The target is a DUF5615 domain-containing protein from Planctomycetota.

Target sequence: MSQLRFFLDEDVYAAVAVALRRAGVDAVSTPEAGRLGESDESQLSWATAAGRAIVTFNVAHFARLHAECLQQGRDHAGIVVSAQRPVGETLRRLLALANAIDGDRMKNRLEFLSDW

Starting nanobody, numbered sequentially like the target: DVQLVESGGGLVQPGGSLRLSCAASGFTSSIFLEGWFRQAPGKEREFIGAINKSGDEAFYAVSVKGRFTISRDNSKNTLYLQMNSLRPEDTAVYYCAAETRASPNSPDKLYWGQGTLVTVSS

Predicted structure:
Amino acid sequence: MSQLRFFLDEDVYAAVAVALRRAGVDAVSTPEAGRLGESDESQLSWATAAGRAIVTFNVAHFARLHAECLQQGRDHAGIVVSAQRPVGETLRRLLALANAIDGDRMKNRLEFLSDW
Amino acid sequence: DVQLVESGGGLVQPGGSLRLSCAASGFTSSIFLEGWFRQAPGKEREFIGAINKSGDEAFYAVSVKGRFTISRDNSKNTLYLQMNSLRPEDTAVYYCAAETRASPNSPDKLYWGQGTLVTVSS
């Protein structure tokens, strides 16, 4: 079973990716991937090709993209949505999620960080 | 078979209120009611809002924020949409969406209800 890996959308503070890696969770931020300015759909496609669940504060757009993917039979590697949160809280909840769900189980799922 | 039944639609004057319900039945696995969408005549389906599993955090499209409230009753597998300060541009068929969290080896499946019509007209 593969550990859940993350890609952090542009609106998530990049320090969260560093903190996740220090805690043993594979994570990459949008600046680190050189993807600043990419559309939400492009970000989801890239994260999916990389085998990473995308983490975003843009709930409305990614909830719509998730529903579209399921309706069209398009796969994604997972989507984690959240309201804006402090770095420490975001980190704690992502660690809880990664401890509970592996990458195979995250495929095609939408998770609200507020539930973790 | 999973069934989603929306109800509560109707004709209302501008400034009025309606409460929509979406009830899920017929599921054999965990079901998650994702939220509400609407489709006006000749337009694409529009996301309205979503709510987390515990029901304590909801998110809304800009067009409805401050006027609409989503809630859920997990004991009844029911999602609600309270619509206040209704405007003619809110006229649409309103749908709820749900997905099953079936097995580790089955893809999630998205279900839509039949929709309930809301007409806002003087």

All structures and binding effects here are computed rather than measured, so they may be mistaken.

## Design 1: N52G and E57H

After N52G and E57H, the binder is predicted to hold the target about as tightly as the starting nanobody, our first reference. In CDR2, Gly52 gives up hydrogen bonds to target Ser114 and Asp115, while His57 keeps a bond to Ser114 but loses the salt bridge to target Arg85. New packing by binder Phe32 and Phe59 may compensate. The reference stays.

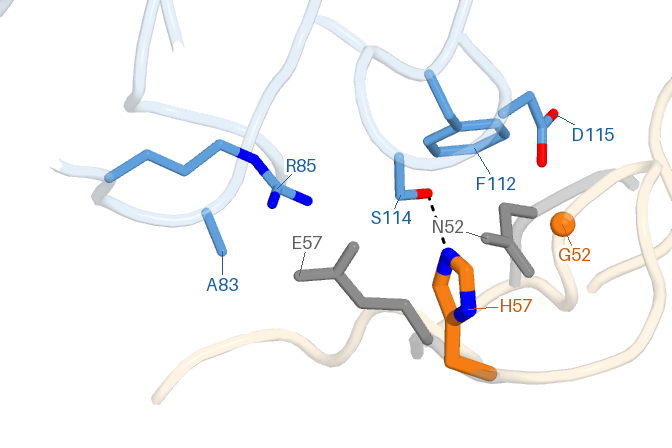
E57H and N52G, with old side chains in gray, new ones in orange, and target residues including Arg85, Ser114 and Asp115 in blue. Only one of the repeated predictions is pictured each time, with dashes for its possible hydrogen bonds; only those that persist from model to model count as bonds in the text.

## Design 2: K53G and F59V

All told, the K53G/F59V variant is expected to bind more weakly. In CDR2, Phe59 spans target Val59, Ser82, Ala83 and Phe112, whereas valine reaches only Val59. Binder positions 53 and 54 also lose their backbone hydrogen bonds with target Asp115, so either substitution could be responsible.

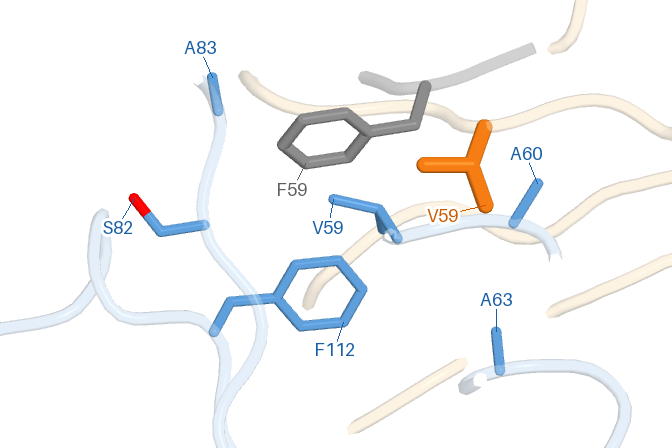
F59V beside target Val59, Ser82, Ala83 and Phe112.

## Design 3: I51L and R101G

If I51L and R101G were made, binding would probably be about the same. Binder position 51 only grazes target Phe112 either way. In CDR3, Gly101 loses arginine's packing against target Arg109 and its hydrogen bond to the backbone of target Leu110. Removing a positive charge beside Arg109 may offset those losses. Neither substitution is kept.

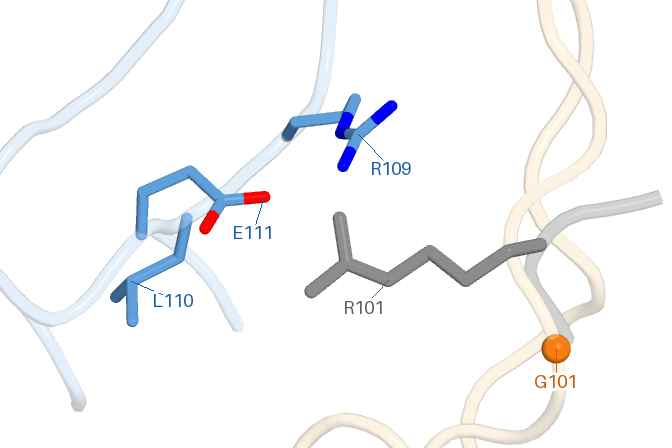
R101G beside target Arg109, Leu110 and Glu111.

## Design 4: E34D, N52K and K109E

Here's what E34D, N52K and K109E do: they sharply lower predicted affinity. The variant cannot be placed reliably, so only the old contacts offer clues. The shorter Asp34 in CDR1 may fail to reach target His66, and lysine may not reproduce Asn52's hydrogen bonds. Binder Lys109 has no lasting contact to lose.

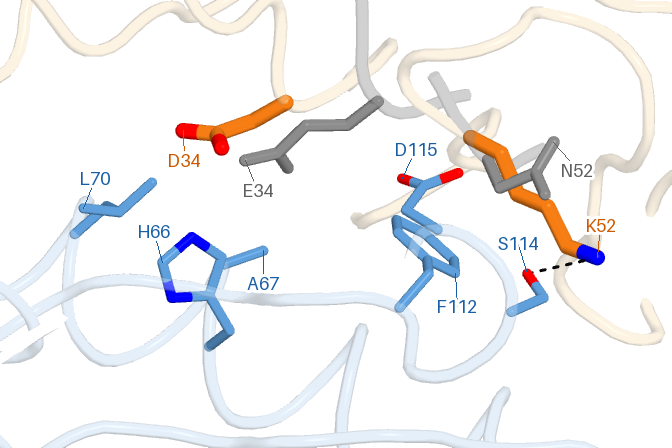
N52K and E34D with target His66, Phe112, Ser114 and Asp115.

## Design 5: N52R, N105L and P107R

Applied to the reference, N52R, N105L and P107R are predicted to favor binding. Arg52 keeps asparagine's contacts with target Phe112 and Ser114, and its positive charge turns the hydrogen bond with Asp115 into a salt bridge. In CDR3, Leu105 makes no lasting contact and Arg107 only brushes the target.

The binder also shifts, bringing its Phe59 onto target Ala60 and Ala63. The salt bridge is a plausible source of the gain, though it is not tested alone. All three substitutions enter the new reference.

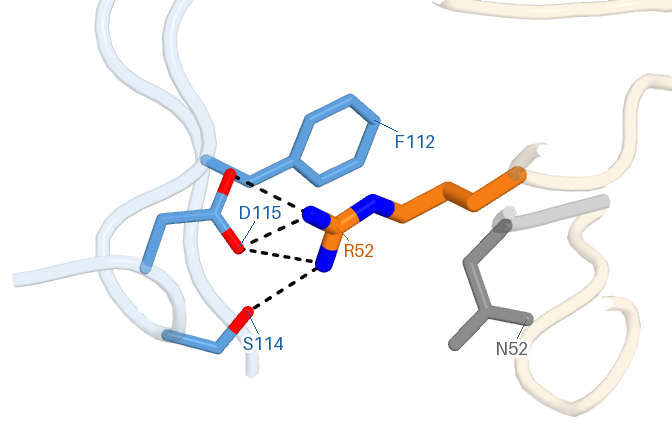
N52R near target Phe112, Ser114 and Asp115, with the old binder overlaid on the new pose.

## Design 6: R52K and D108L

After R52K and D108L, the modelled binder holds on far more loosely than the reference. Its placement is too uncertain to read contacts from. Lysine keeps the charge at 52 but lacks arginine's flat, branched tip, while Leu108 removes a CDR3 carboxylate near target Leu70. Either could matter.

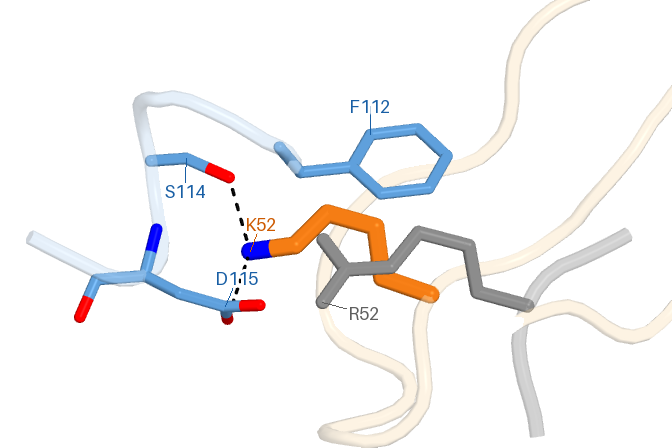
R52K beside target Phe112, Ser114 and Asp115.

## Design 7: F32V and R101Y

Overall, the F32V/R101Y variant is predicted to bind much more weakly, and no dependable complex emerges. In the reference, binder Phe32 lies against target Leu110 and Phe112, which valine may be too small to cover. Binder Arg101 now has a salt bridge with target Glu111 that neutral tyrosine cannot form.

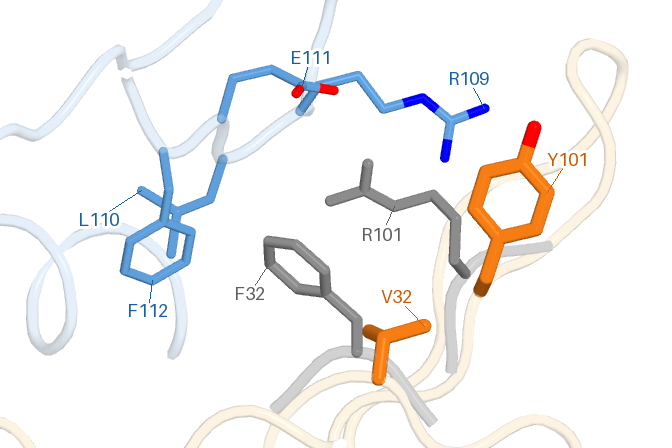
R101Y and F32V along target Arg109 to Phe112.

## Design 8: R52I, R101H and L110W

If R52I, R101H and L110W were made, binding would probably be severely compromised. Both salt-bridging arginines go, and a bulky tryptophan replaces the leucine resting on target Ala67 and Leu70. Lost charge pairing or crowding could explain the result, but there is no trustworthy pose to check.

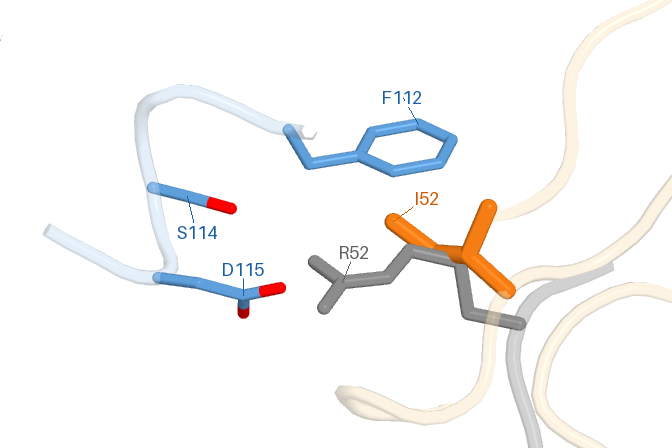
R52I near target Phe112, Ser114 and Asp115, with the variant overlaid on the earlier design's pose.

## Design 9: F32Y and E99I

Here's what F32Y and E99I do: they greatly raise predicted affinity. In CDR3, Ile99 loses glutamate's hydrogen bond to target His66 but still packs against Leu70, a greasy neighbor that plausibly prefers a hydrocarbon to a charge. In CDR1, Tyr32 stays on target Phe112 but eases off target Leu110.

Elsewhere, binder Asp108 takes over the bond to His66, Pro104 gains a backbone hydrogen bond with target Arg109, and Leu105 settles against target Arg105. The pair shares the credit, and this design becomes the reference.

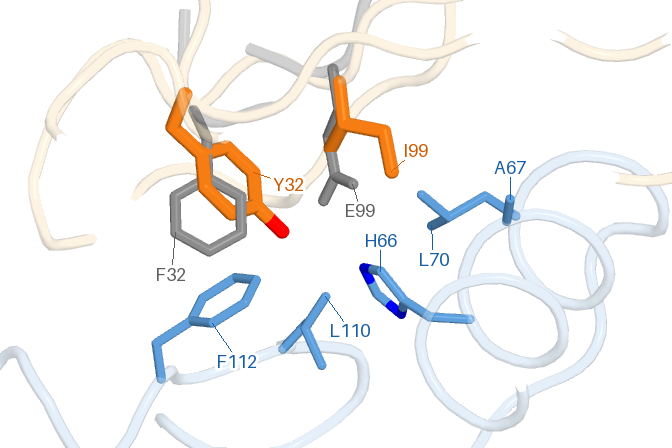
F32Y and E99I with target His66, Leu70, Leu110 and Phe112.

## Design 10: R52N and L105D

Applied to the reference, R52N and L105D strongly disfavor predicted binding. Asn52 still contacts target Phe112 and Ser114 but cannot form the salt bridge to Asp115. Asp105 loses leucine's packing against target Arg105 and, despite the opposite charges, makes no stable pairing with it.

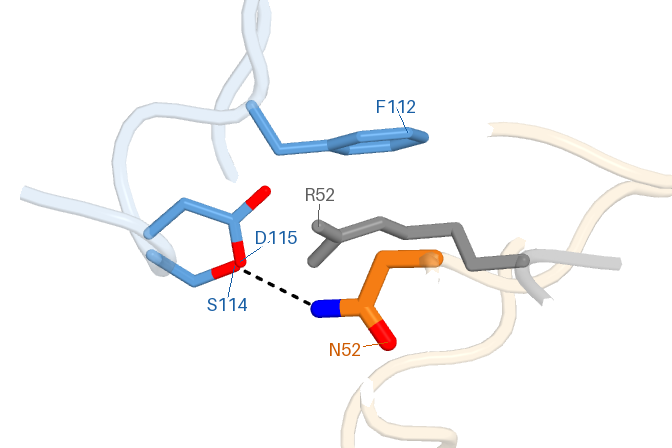
R52N beside target Phe112, Ser114 and Asp115.

## Design 11: R52S, F59L and R101V

After R52S, F59L and R101V, the binder is expected to hold on far more loosely. Ser52 retains only the packing against target Phe112, and Val101 makes no lasting contact, so both arginine salt bridges vanish. The binder shifts, with its Leu59 leaving target Ala60 and Ala63 for Val81, Ser82 and Ala83. That new packing apparently cannot compensate.

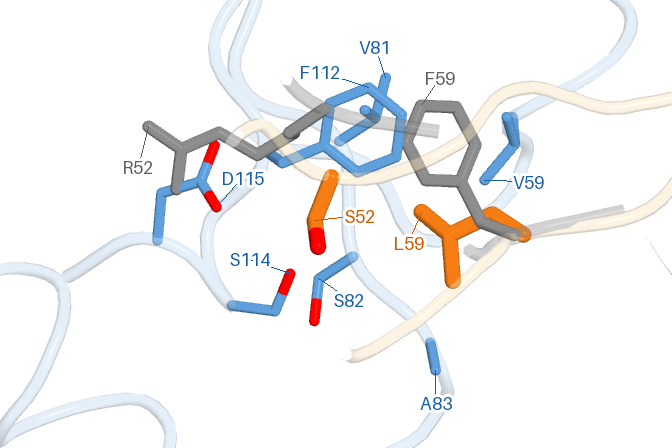
F59L and R52S near target Val59, Ala83, Phe112 and Asp115, with the old binder overlaid on the new pose.

## Design 12: Y32F and R52N

All told, the Y32F/R52N variant binds much more weakly in the prediction. Both positions revert to their starting residues. Phe32 regains packing against target Leu110, while Asn52 lacks arginine's bonds to target Ser114 and Asp115. Those lost polar contacts look like the likelier cause, echoing design 10.

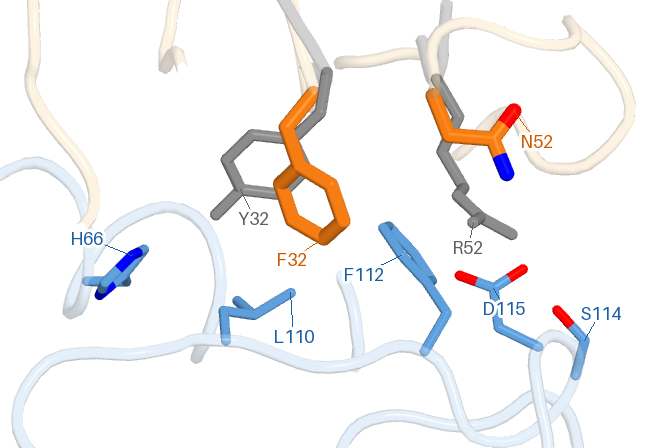
Y32F and R52N with target Leu110, Phe112, Ser114 and Asp115.

## Design 13: E57D, D108N and L110S

With E57D, D108N and L110S, binding would probably suffer badly. Binder Leu110 covers Ala67, Leu70 and Gln71 on a target helix, but the small, polar serine reaches only Leu70. Binder Asn108 keeps the hydrogen bond to target His66 and loses one to the backbone of target Leu110. Position 57 has little contact to lose, which points toward the CDR3 substitutions.

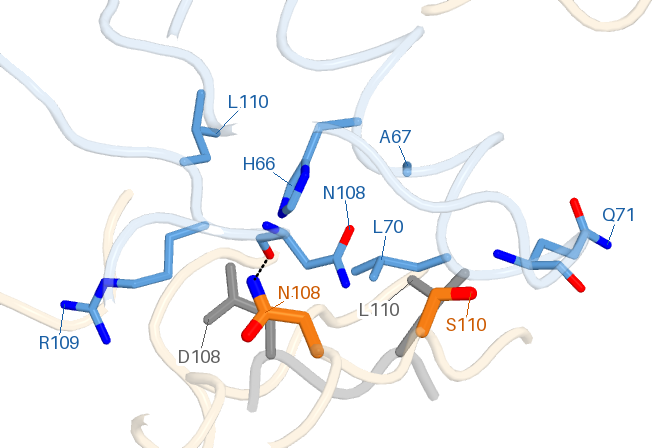
D108N and L110S with target His66, Ala67, Leu70, Gln71 and Leu110.

## Design 14: I99V, D108Y and L110Q

Together, I99V, D108Y and L110Q lower computed affinity steeply. All three CDR3 positions meet target Leu70 in the reference. Shrinking one, enlarging another and making the third polar may spoil that shared fit, although the variant's binding geometry is unresolved.

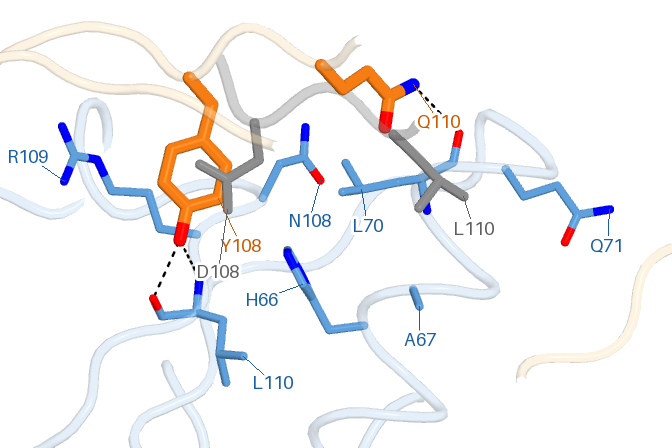
D108Y and L110Q with target His66, Ala67, Leu70 and Gln71.

## Design 15: R52K, R101I and S106K

Applied to the reference, R52K, R101I and S106K are expected to disfavor binding. Lys52 reproduces arginine's contacts, salt bridge included, so the trouble may lie in CDR3. Ile101 loses the bonds to target Leu110 and Glu111, and Lys106 loses a backbone hydrogen bond with target Arg109. Binder Asp108 also abandons target His66 for Arg109.

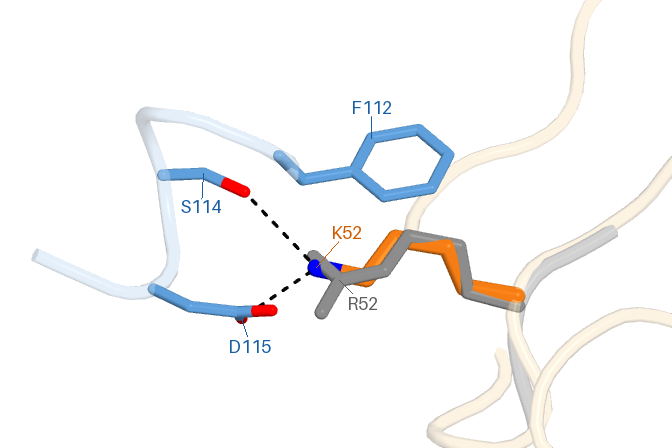
R52K with target Phe112, Ser114 and Asp115.

## Design 16: G55D and S106G

After G55D and S106G, the binder is predicted to hold on more tightly than the reference. The contacts do not explain why: Asp55 in CDR2 makes no lasting contact, and Gly106 in CDR3 gives up the backbone hydrogen bond with target Arg109. Both substitutions carry forward into the new reference.

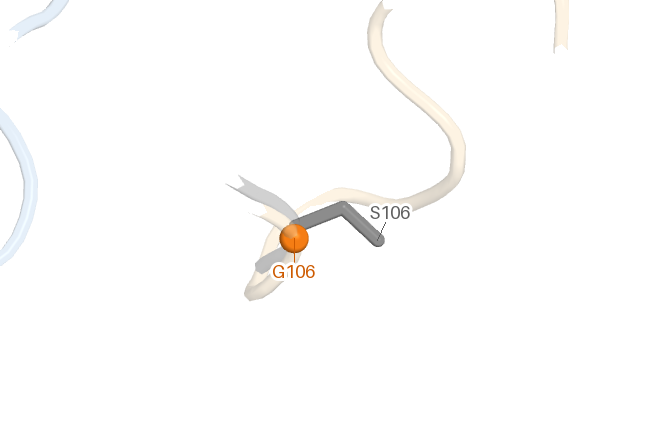
S106G, with no target residue near enough to draw.

## Design 17: R101S, S103D and L110Q

Overall, the R101S/S103D/L110Q variant is computed to bind far more weakly. Ser101 loses arginine's hold on the target strand from Arg109 to Glu111, and Asp103 only skims target Arg109. Binder Gln110 still meets target Ala67 and Leu70 but not Gln71, which also loses its hydrogen bond with framework Trp112.

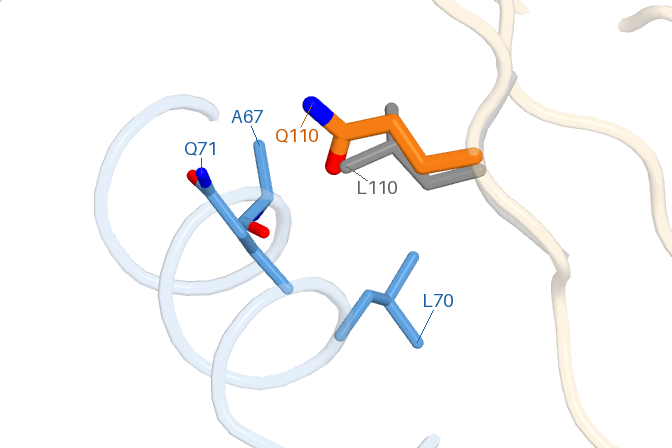
L110Q beside target Ala67, Leu70 and Gln71.

## Design 18: P104L and D108N

If P104L and D108N were made, binding would probably be much weaker. Yet binder Leu104 keeps the backbone bond with target Arg109, and binder Asn108 keeps the contacts with target His66 and Leu70. Proline's stiffness or aspartate's charge may matter, but the contacts leave this result unexplained.

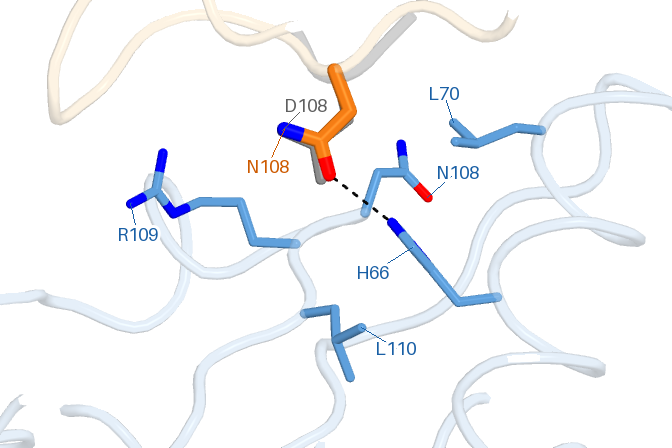
D108N beside target His66, Leu70 and Arg109.

## Design 19: Y32F and S54A

Applied to the reference, Y32F and S54A are predicted to be roughly binding-neutral. Each removes a hydroxyl from a residue that only brushes the target, Tyr32 near target His66 and Ser54 near target Asp115. This suggests, without isolating them, that E99I matters more in design 9 and R52N in design 12. The reference stays.

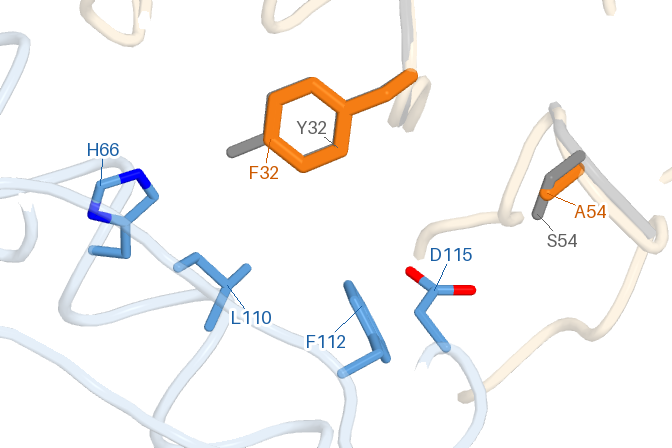
Y32F and S54A with target His66, Leu110, Phe112 and Asp115.

## What the target wants

The best design overall is design 16, predicted to bind far better than the start. It carries F32Y, N52R, G55D, E99I, N105L, S106G and P107R.

Final sequence: DVQLVESGGGLVQPGGSLRLSCAASGFTSSIYLEGWFRQAPGKEREFIGAIRKSDDEAFYAVSVKGRFTISRDNSKNTLYLQMNSLRPEDTAVYYCAAITRASPLGRDKLYWGQGTLVTVSS

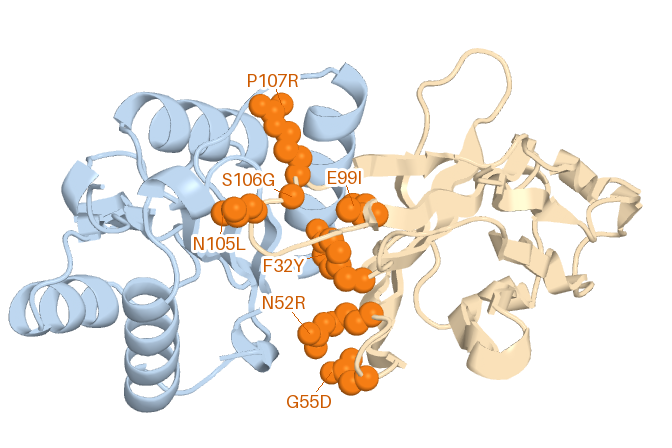
The final complex, with the target in pale blue, the binder in pale orange and the substituted side chains as orange spheres.

In CDR2, the predictions favor a long, positive side chain at 52, with arginine best supported, lying against target Phe112 and bonding to Ser114 and Asp115. They also favor binder Phe59, whose ring spans target Val59, Ala60, Ala63 and Phe112.

Around target Leu70, they favor hydrophobic binder residues Ile99 and Leu110, alongside Asp108 bonded to target His66. Binder Arg101 appears valuable once it pairs with target Glu111, although removing it is tolerated in the starting design. Binder Leu33, Phe47, Pro104, Leu105 and Trp112 round out the interface, and either tyrosine or phenylalanine seems to serve at 32.

The predictions argue against removing the positive charge at binder position 52, replacing a salt-bridged Arg101, shrinking Phe59, replacing Asp108 even with asparagine, or putting a polar or very bulky residue at 110. Every design combines substitutions, so these preferences are inferred from recurring patterns.